Designing a minibinder against NADPH azoreductase

A tryptophan, with its broad double ring, sits on a loop of our target, NADPH azoreductase from Armatimonadota. The rest of the site mixes hydrophobic side chains with charged ones, mostly positive.

The target sequence: MRSQVIAFAGSLRKGSYNRCLIENSKRLAPEGMEFEHVFLDDVPLYNTDVETEKFPEAVVRLKEQIRAADGVLMAVPEHNFSFSAVLKNVTEWLSRPPRENSVLENKPVILQSASTSWSGGLRAQLQLHQTLNYFPVRLMRFPEVCVGNCATKFDDTGILIDEPTVKRIQTQLESFQQFMRGEG

The 90-residue starting binder: PSSEALAAAEAATREFIAQVKEAYENGDEELMSDAFNSFDDKMFDYYLDDPILELAYRNARAAALRFVETGDAEEFEKEALGVFKDPDLQ

This is the structural model for those sequences.
């Protein structure tokens, strides 16, 4: 039994802890769960004029990857108590065009966040729930992965070294594997 | 959840509340970080695969966020302990 997960972080920064979460999830995934880490660097700012003139190739590719996938992991940076502009922007594109190829409708989704703040991105995740209800996604809310004080929880190569965090991610991914299979 | 798991989770939550209040009163960010880490560590064993205990965990952390912003200790305790005072869980 094999599952394909598309993962992206709402950060364009190369050293982002939220990108590190995706790479660690790839390492920690249960057998048969495969991740593709997609980077959002070439997704332009959403604009209906751009959509009408020429639908961006980066968005076409991402939509096809998501359509083919069994689930999606979003790694959620928190800025100003909310999720990042990068993540908001890609969700706007993923809703387009309306009524055609809604790749996120009922798609299994999990969220992870890492922050140097003690709250671990909890506020950003809560606000993103409302945005994701638009599609709606099939959001697996438990277990929650909000990694606070994250600077001390990764080594200098980006590998998670905090054992409780590792176990929480492993549990989330194992649950997600079952959640994705529960298409009834 | 079992009565034992529920009691242990409540005890961990009350300890979390006390630690967050102390950190807030002293303006101590390091102590605040320690409170959250300790709570996460303790609750991990209880909330795995239990949606009620996961809710209690999530509510306590959200209540702490609001407390840090408002300073309202009475509201913090009420919100954080709400799951444990639900008569349907007892």
């Amino acid at each position: 039994m094999r599952s394909q997960v598309i993962a992206f972080a709402g950060s364009l920064r190369k050293g982002s802890y939220n990108r590190c979460l995706i790479e660690n999830s790839k390492r920690l995934a249960p057998e048969g769960m495969e991740f593709e880490h997609v980077f959002l660097d070439d997704v332009p700012l959403y604009n209906t004029d751009v959509e009408t003139e020429k639908f961006p190739e980066a968005v076409v590719r991402l939509k096809e990857q998501i359509r083919a996938a069994d689930g999606v992991l979003m790694a959620v940076p928190e800025h100003n108590f909310s999720f990042s502009a990068v993540l908001k922007n890609v969700t706007e594109w993923l809703s387009r065009p309306p009524r055609e190829n809604s790749v996120l409708e009922n798609k299994p989704v999990i969220l992870q966040s890492a922050s140097t703040s003690w709250s671990g991105g909890l506020r950003a995740q809560l606000q993103l729930h409302q945005t994701l209800n638009y599609f709606p996604v099939r959001l697996m809310r438990f277990p929650e992965v909000c990694v606070g004080n994250c600077a001390t929880k990764f080594d200098d190569t980006g590998i998670l070294i905090d054992e409780p965090t590792v176990k929480r991610i492993q549990t989330q991914l194992e649950s997600f594997q079952q959640f994705m299979r529960g298409e009834g | 959840p079992s009565s034992e798991a529920l009691a242990a989770a409540e005890a961990a939550t009350r300890e979390f509340i006390a630690q967050v209040k102390e950190a807030y009163e002293n303006g101590d960010e390091e102590l605040m970080s320690d409170a959250f880490n300790s709570f996460d560590d303790k609750m991990f064993d209880y909330y795995l695969d239990d949606p009620i205990l996961e809710l209690a965990y999530r509510n306590a952390r959200a209540a702490a966020l609001r407390f840090v912003e408002t300073g309202d200790a009475e509201e913090f305790e009420k919100e954080a302990l709400g799951v444990f005072k639900d008569p349907d869980l007892q």

Each candidate mutates the best design so far, the incumbent, and replaces it only by doing better. All structures and binding effects here are computed estimates that experiments would have to confirm.

1. Carrying S3A, the binder is predicted to attach about as firmly as the start. The mutation removes a hydroxyl in helix 1, but neither version can be placed reliably on the target, so there are no contacts to compare.

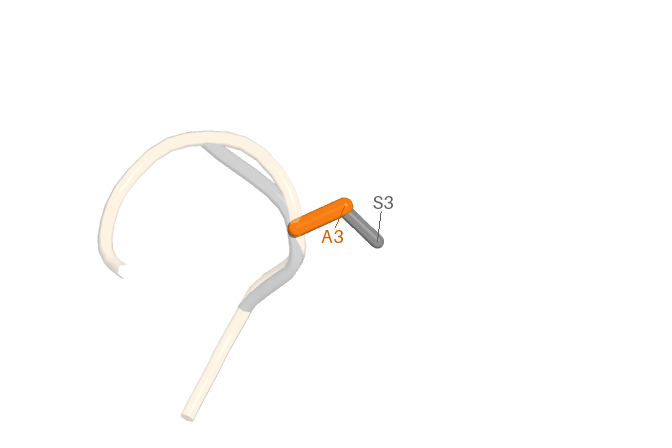
S3A, with the old binder laid onto the new pose, the old side chain gray and the new orange; target residues, otherwise blue, are too distant to draw. Throughout, dashed lines are the polar contacts of just the one model drawn; the description keeps to bonds found in a majority of the models.

2. Next come F44L and D49L, and this candidate is expected to bind more weakly than the incumbent. Helix 2 loses an aromatic ring and the following loop loses a charge. The binding mode remains uncertain, and neither mutation can be blamed alone.

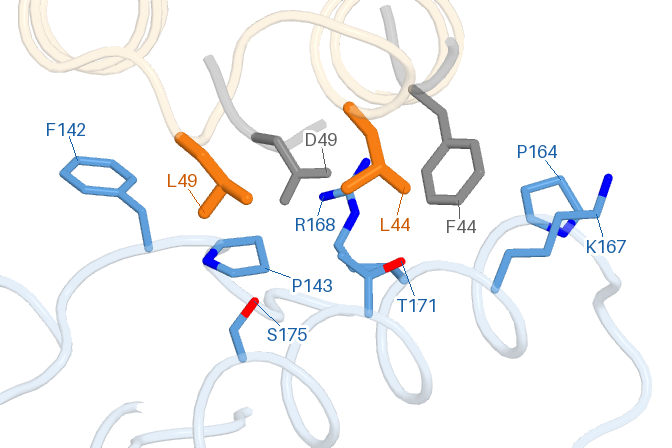
F44L and D49L with target residues F142, P143, K167, R168 and T171.

3. For binding the target, E54D puts the design roughly on par with the incumbent in the prediction. This helix 3 side chain shortens but stays negative, and there is still no trustworthy model of the complex.

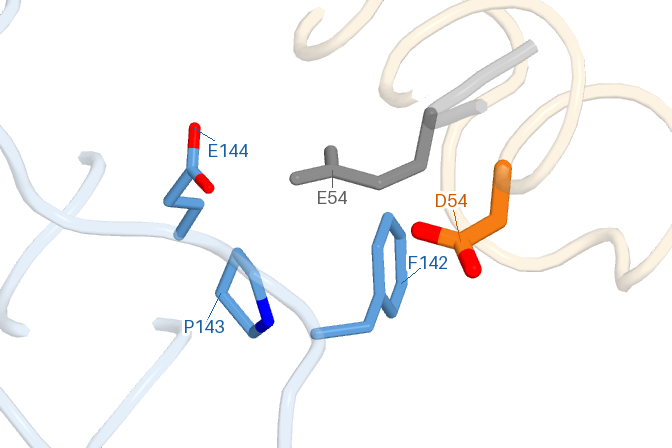
E54D with target residues F142, P143 and E144.

4. In the E54Q variant, the modelled interaction is greatly strengthened. A definite binding mode appears, with binder Q54 resting against target F142. Glutamine keeps glutamate's length without its charge, which suggests that an acid is unwelcome beside this ring and the target's own E144. This candidate becomes the incumbent.

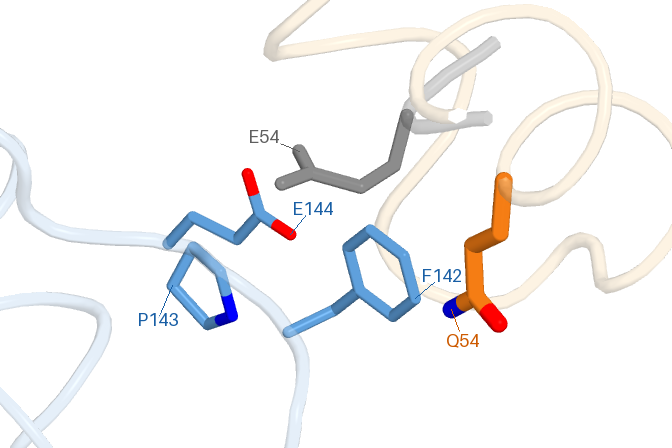
E54Q with target residues F142, P143 and E144.

5. Compared with the incumbent, the binder carrying L48W shows a loss of predicted affinity. On helix 2, leucine touches target P143 and T171, while tryptophan keeps only T171, perhaps because it is too bulky. New contacts elsewhere, from binder E29 to target W118 and binder R58 to target F142, do not compensate.

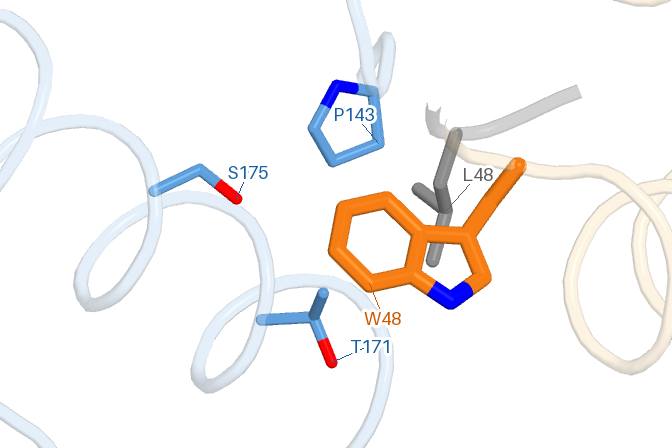
L48W with target residues P143, T171 and S175.

6. Carrying F36W, the binder is expected to attach more firmly. The phenylalanine on helix 2 meets only target W118, whereas tryptophan also reaches S119 and L122. The larger ring probably buries more of this patch, and F36W joins E54Q in the incumbent.

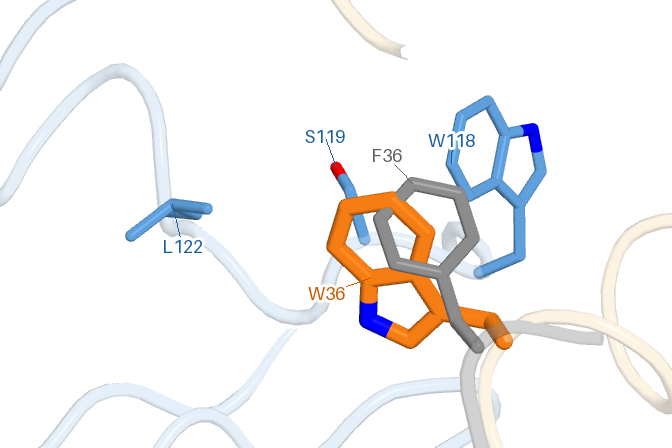
F36W with target residues W118, S119 and L122.

7. Evaluated alone, F44L gives weaker computed binding than the incumbent. Leucine still lies against target P143 and R168 but gives up T171. The salt bridge from binder D40 to target R168 also goes, as does binder E69's contact with target F81. The ring's reach seems to matter.

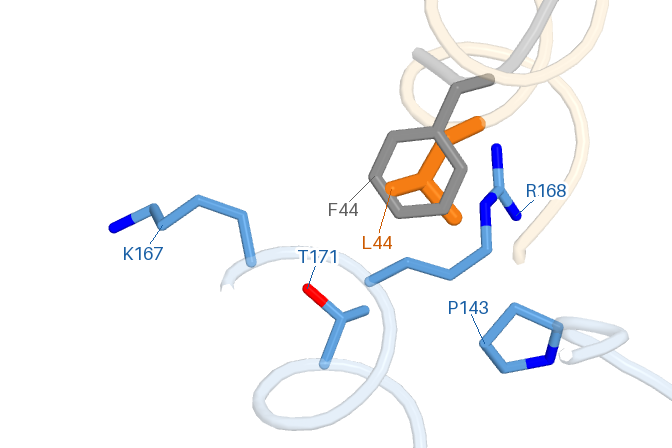
F44L with target residues P143, K167, R168 and T171.

8. In terms of predicted binding, M32L with L65I makes the design inferior to the incumbent. Both positions keep their partners, including target W118, and I65 adds target S119. However, binder R61 slips off target L122, and binder E69 off target F81. Altered side-chain shapes may disturb helix 3, though the mutations cannot be separated.

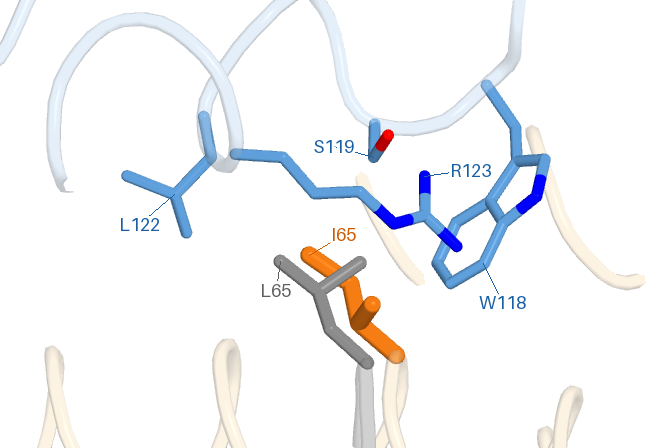
L65I with target residues W118, S119, L122 and R123.

9. In the L48S variant, the computed interaction is weakened. Leucine's contacts with target P143 and T171 vanish, and serine makes no lasting replacement. It is probably too short and polar for this surface.

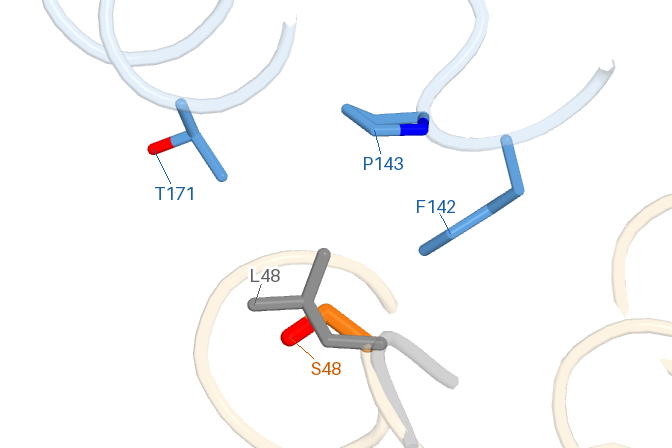
L48S with target residues F142, P143 and T171.

10. Relative to the incumbent, R61V brings a large loss of predicted affinity. This helix 3 arginine leans on target L122 while forming a salt bridge with target E144. Valine keeps only the hydrophobic contact, and binder E69 parts from target F81. The missing charge pair is the likeliest cause.

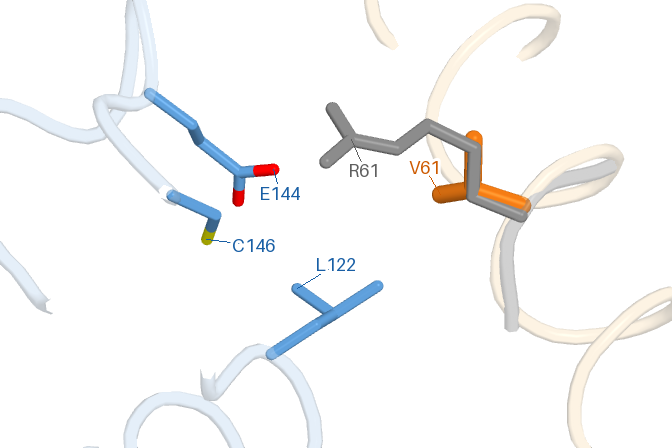
R61V with target residues L122, E144 and C146.

11. Carrying L48F, the binder is predicted to attach less firmly. Phenylalanine retains target P143 and T171 and adds S175, so the contacts do not explain the drop. With tryptophan and serine also behind, leucine's size and shape appear to suit this spot.

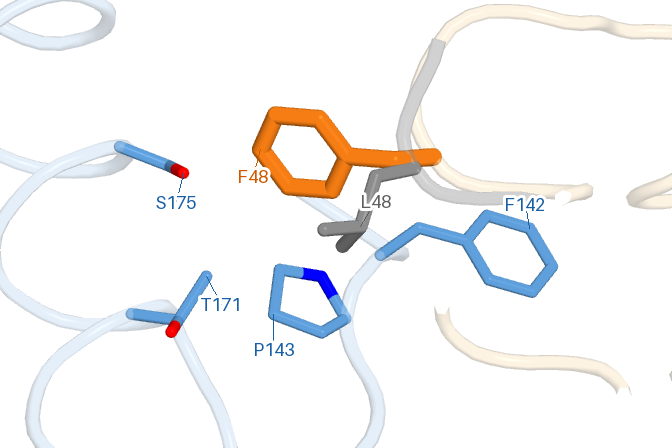
L48F with target residues F142, P143, T171 and S175.

12. Next is M32Y, with far weaker modelled binding than the incumbent. Tyrosine touches target W118 as methionine does, but the binder shifts, and its R61 and E69 lose target L122 and F81 respectively. A flexible, unbranched chain may fit here in a way that a rigid ring cannot.

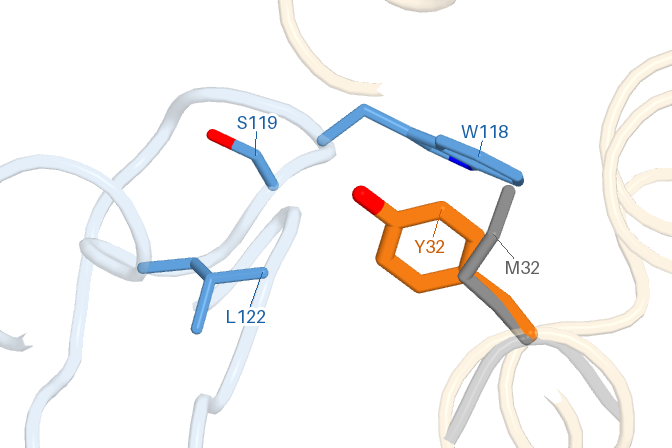
M32Y, with the old binder laid onto the new pose, beside target residues W118, S119 and L122.

13. As a partner for the target, the F44E binder is predicted to be far inferior to the incumbent. Glutamate forms a salt bridge with target R168 but abandons P143 and T171. Binder D40 loses its own bridge to R168, while binder L48 and E69 lose target T171 and F81. A charge pair apparently cannot replace the ring's packing.

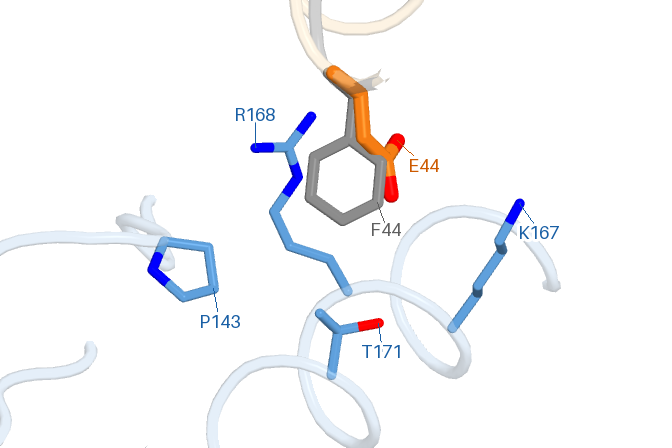
F44E with target residues P143, K167, R168 and T171.

14. In the variant with D41W and Q54F, the computed interaction is greatly weakened. Binder position 41 trades its salt bridge with target R168 for contact with P164. F54 spreads beyond target F142 to R141 and E144, while binder Y57 loses F142 and binder R61 loses L122. The lost bridge, crowding by the new ring, or both could be responsible.

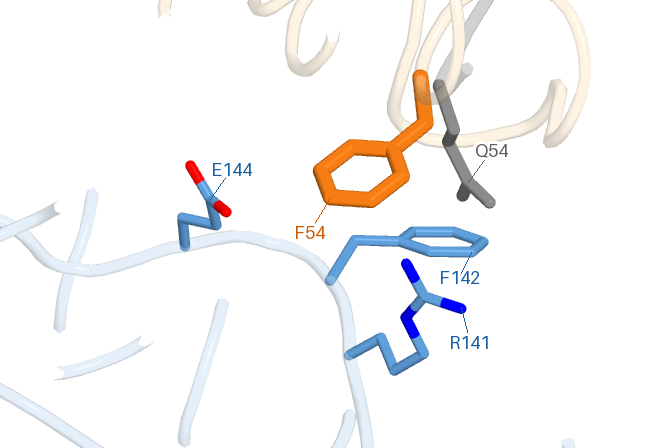
Q54F with target residues R141, F142 and E144.

15. Against the incumbent, the binder carrying E29V and V68I shows a loss of expected affinity. Binder E29 only grazes target W118, and valine there has no stable partner. Position 68 meets W118 before and after. These small differences leave the cause unclear.

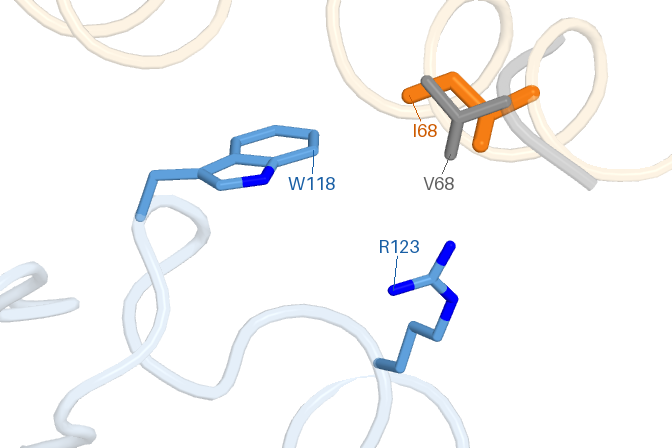
V68I with target residues W118 and R123.

16. Carrying N37E and Y46L, the binder is predicted to attach more firmly. On helix 2, glutamate turns a glancing contact with target K153 into a salt bridge, while position 46 has no persistent target contact either way. Binder E29 and D40 gain hydrogen bonds to target W118 and R168, and binder F44 reaches target K167, although binder S33 loses its hydrogen bond to target N149. The new bridge is plausibly helpful, but neither mutation is tested alone. Both carry forward.

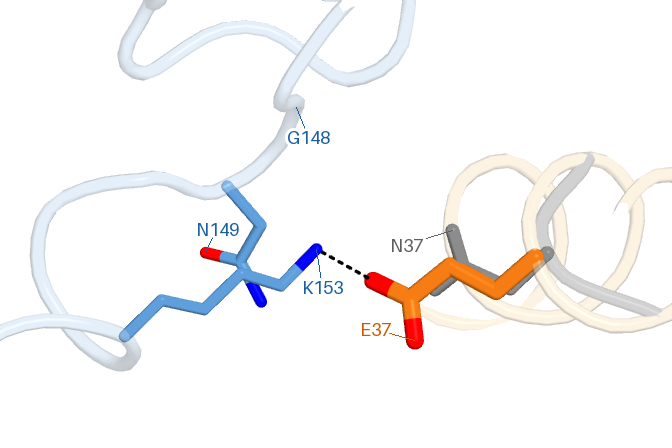
N37E with target residues G148, N149 and K153.

The best design overall combines F36W, N37E, Y46L and E54Q. It ranks far above the start in predicted binding, with a confidently modelled interface.

Its sequence: PSSEALAAAEAATREFIAQVKEAYENGDEELMSDAWESFDDKMFDLYLDDPILQLAYRNARAAALRFVETGDAEEFEKEALGVFKDPDLQ

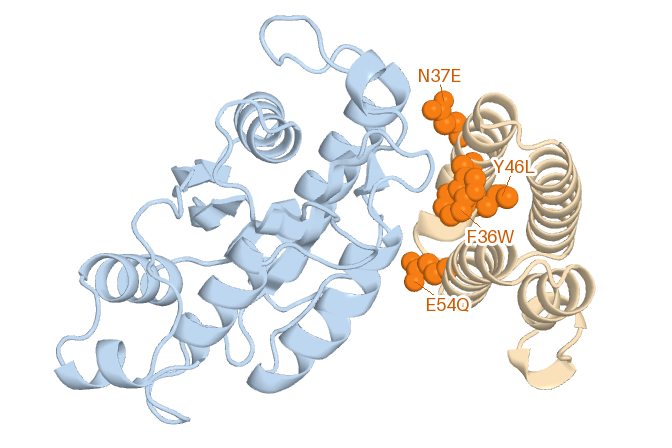
The final complex, with the target pale blue, the binder pale orange and side chains that differ from the start as orange spheres.

The predictions favor a binder whose helices 2 and 3 cover two hydrophobic patches. Around target W118, they prefer tryptophan at binder position 36 and flexible methionine at 32, alongside L65 and V68. Across target F142, P143 and T171, they prefer phenylalanine at 44, leucine at 48 and neutral glutamine at 54, supported by the binder's Y47 and Y57.

Complementary charges complete the modelled interface. Binder R61 pairs with target E144, while binder E37, D41, D45 and E69 meet target K153, R168, K167 and R123 respectively. The predictions argue against an acid at 44 or 54, an aromatic ring at 32 or 48, a smaller side chain at 44 or 48, and giving up the arginine at 61.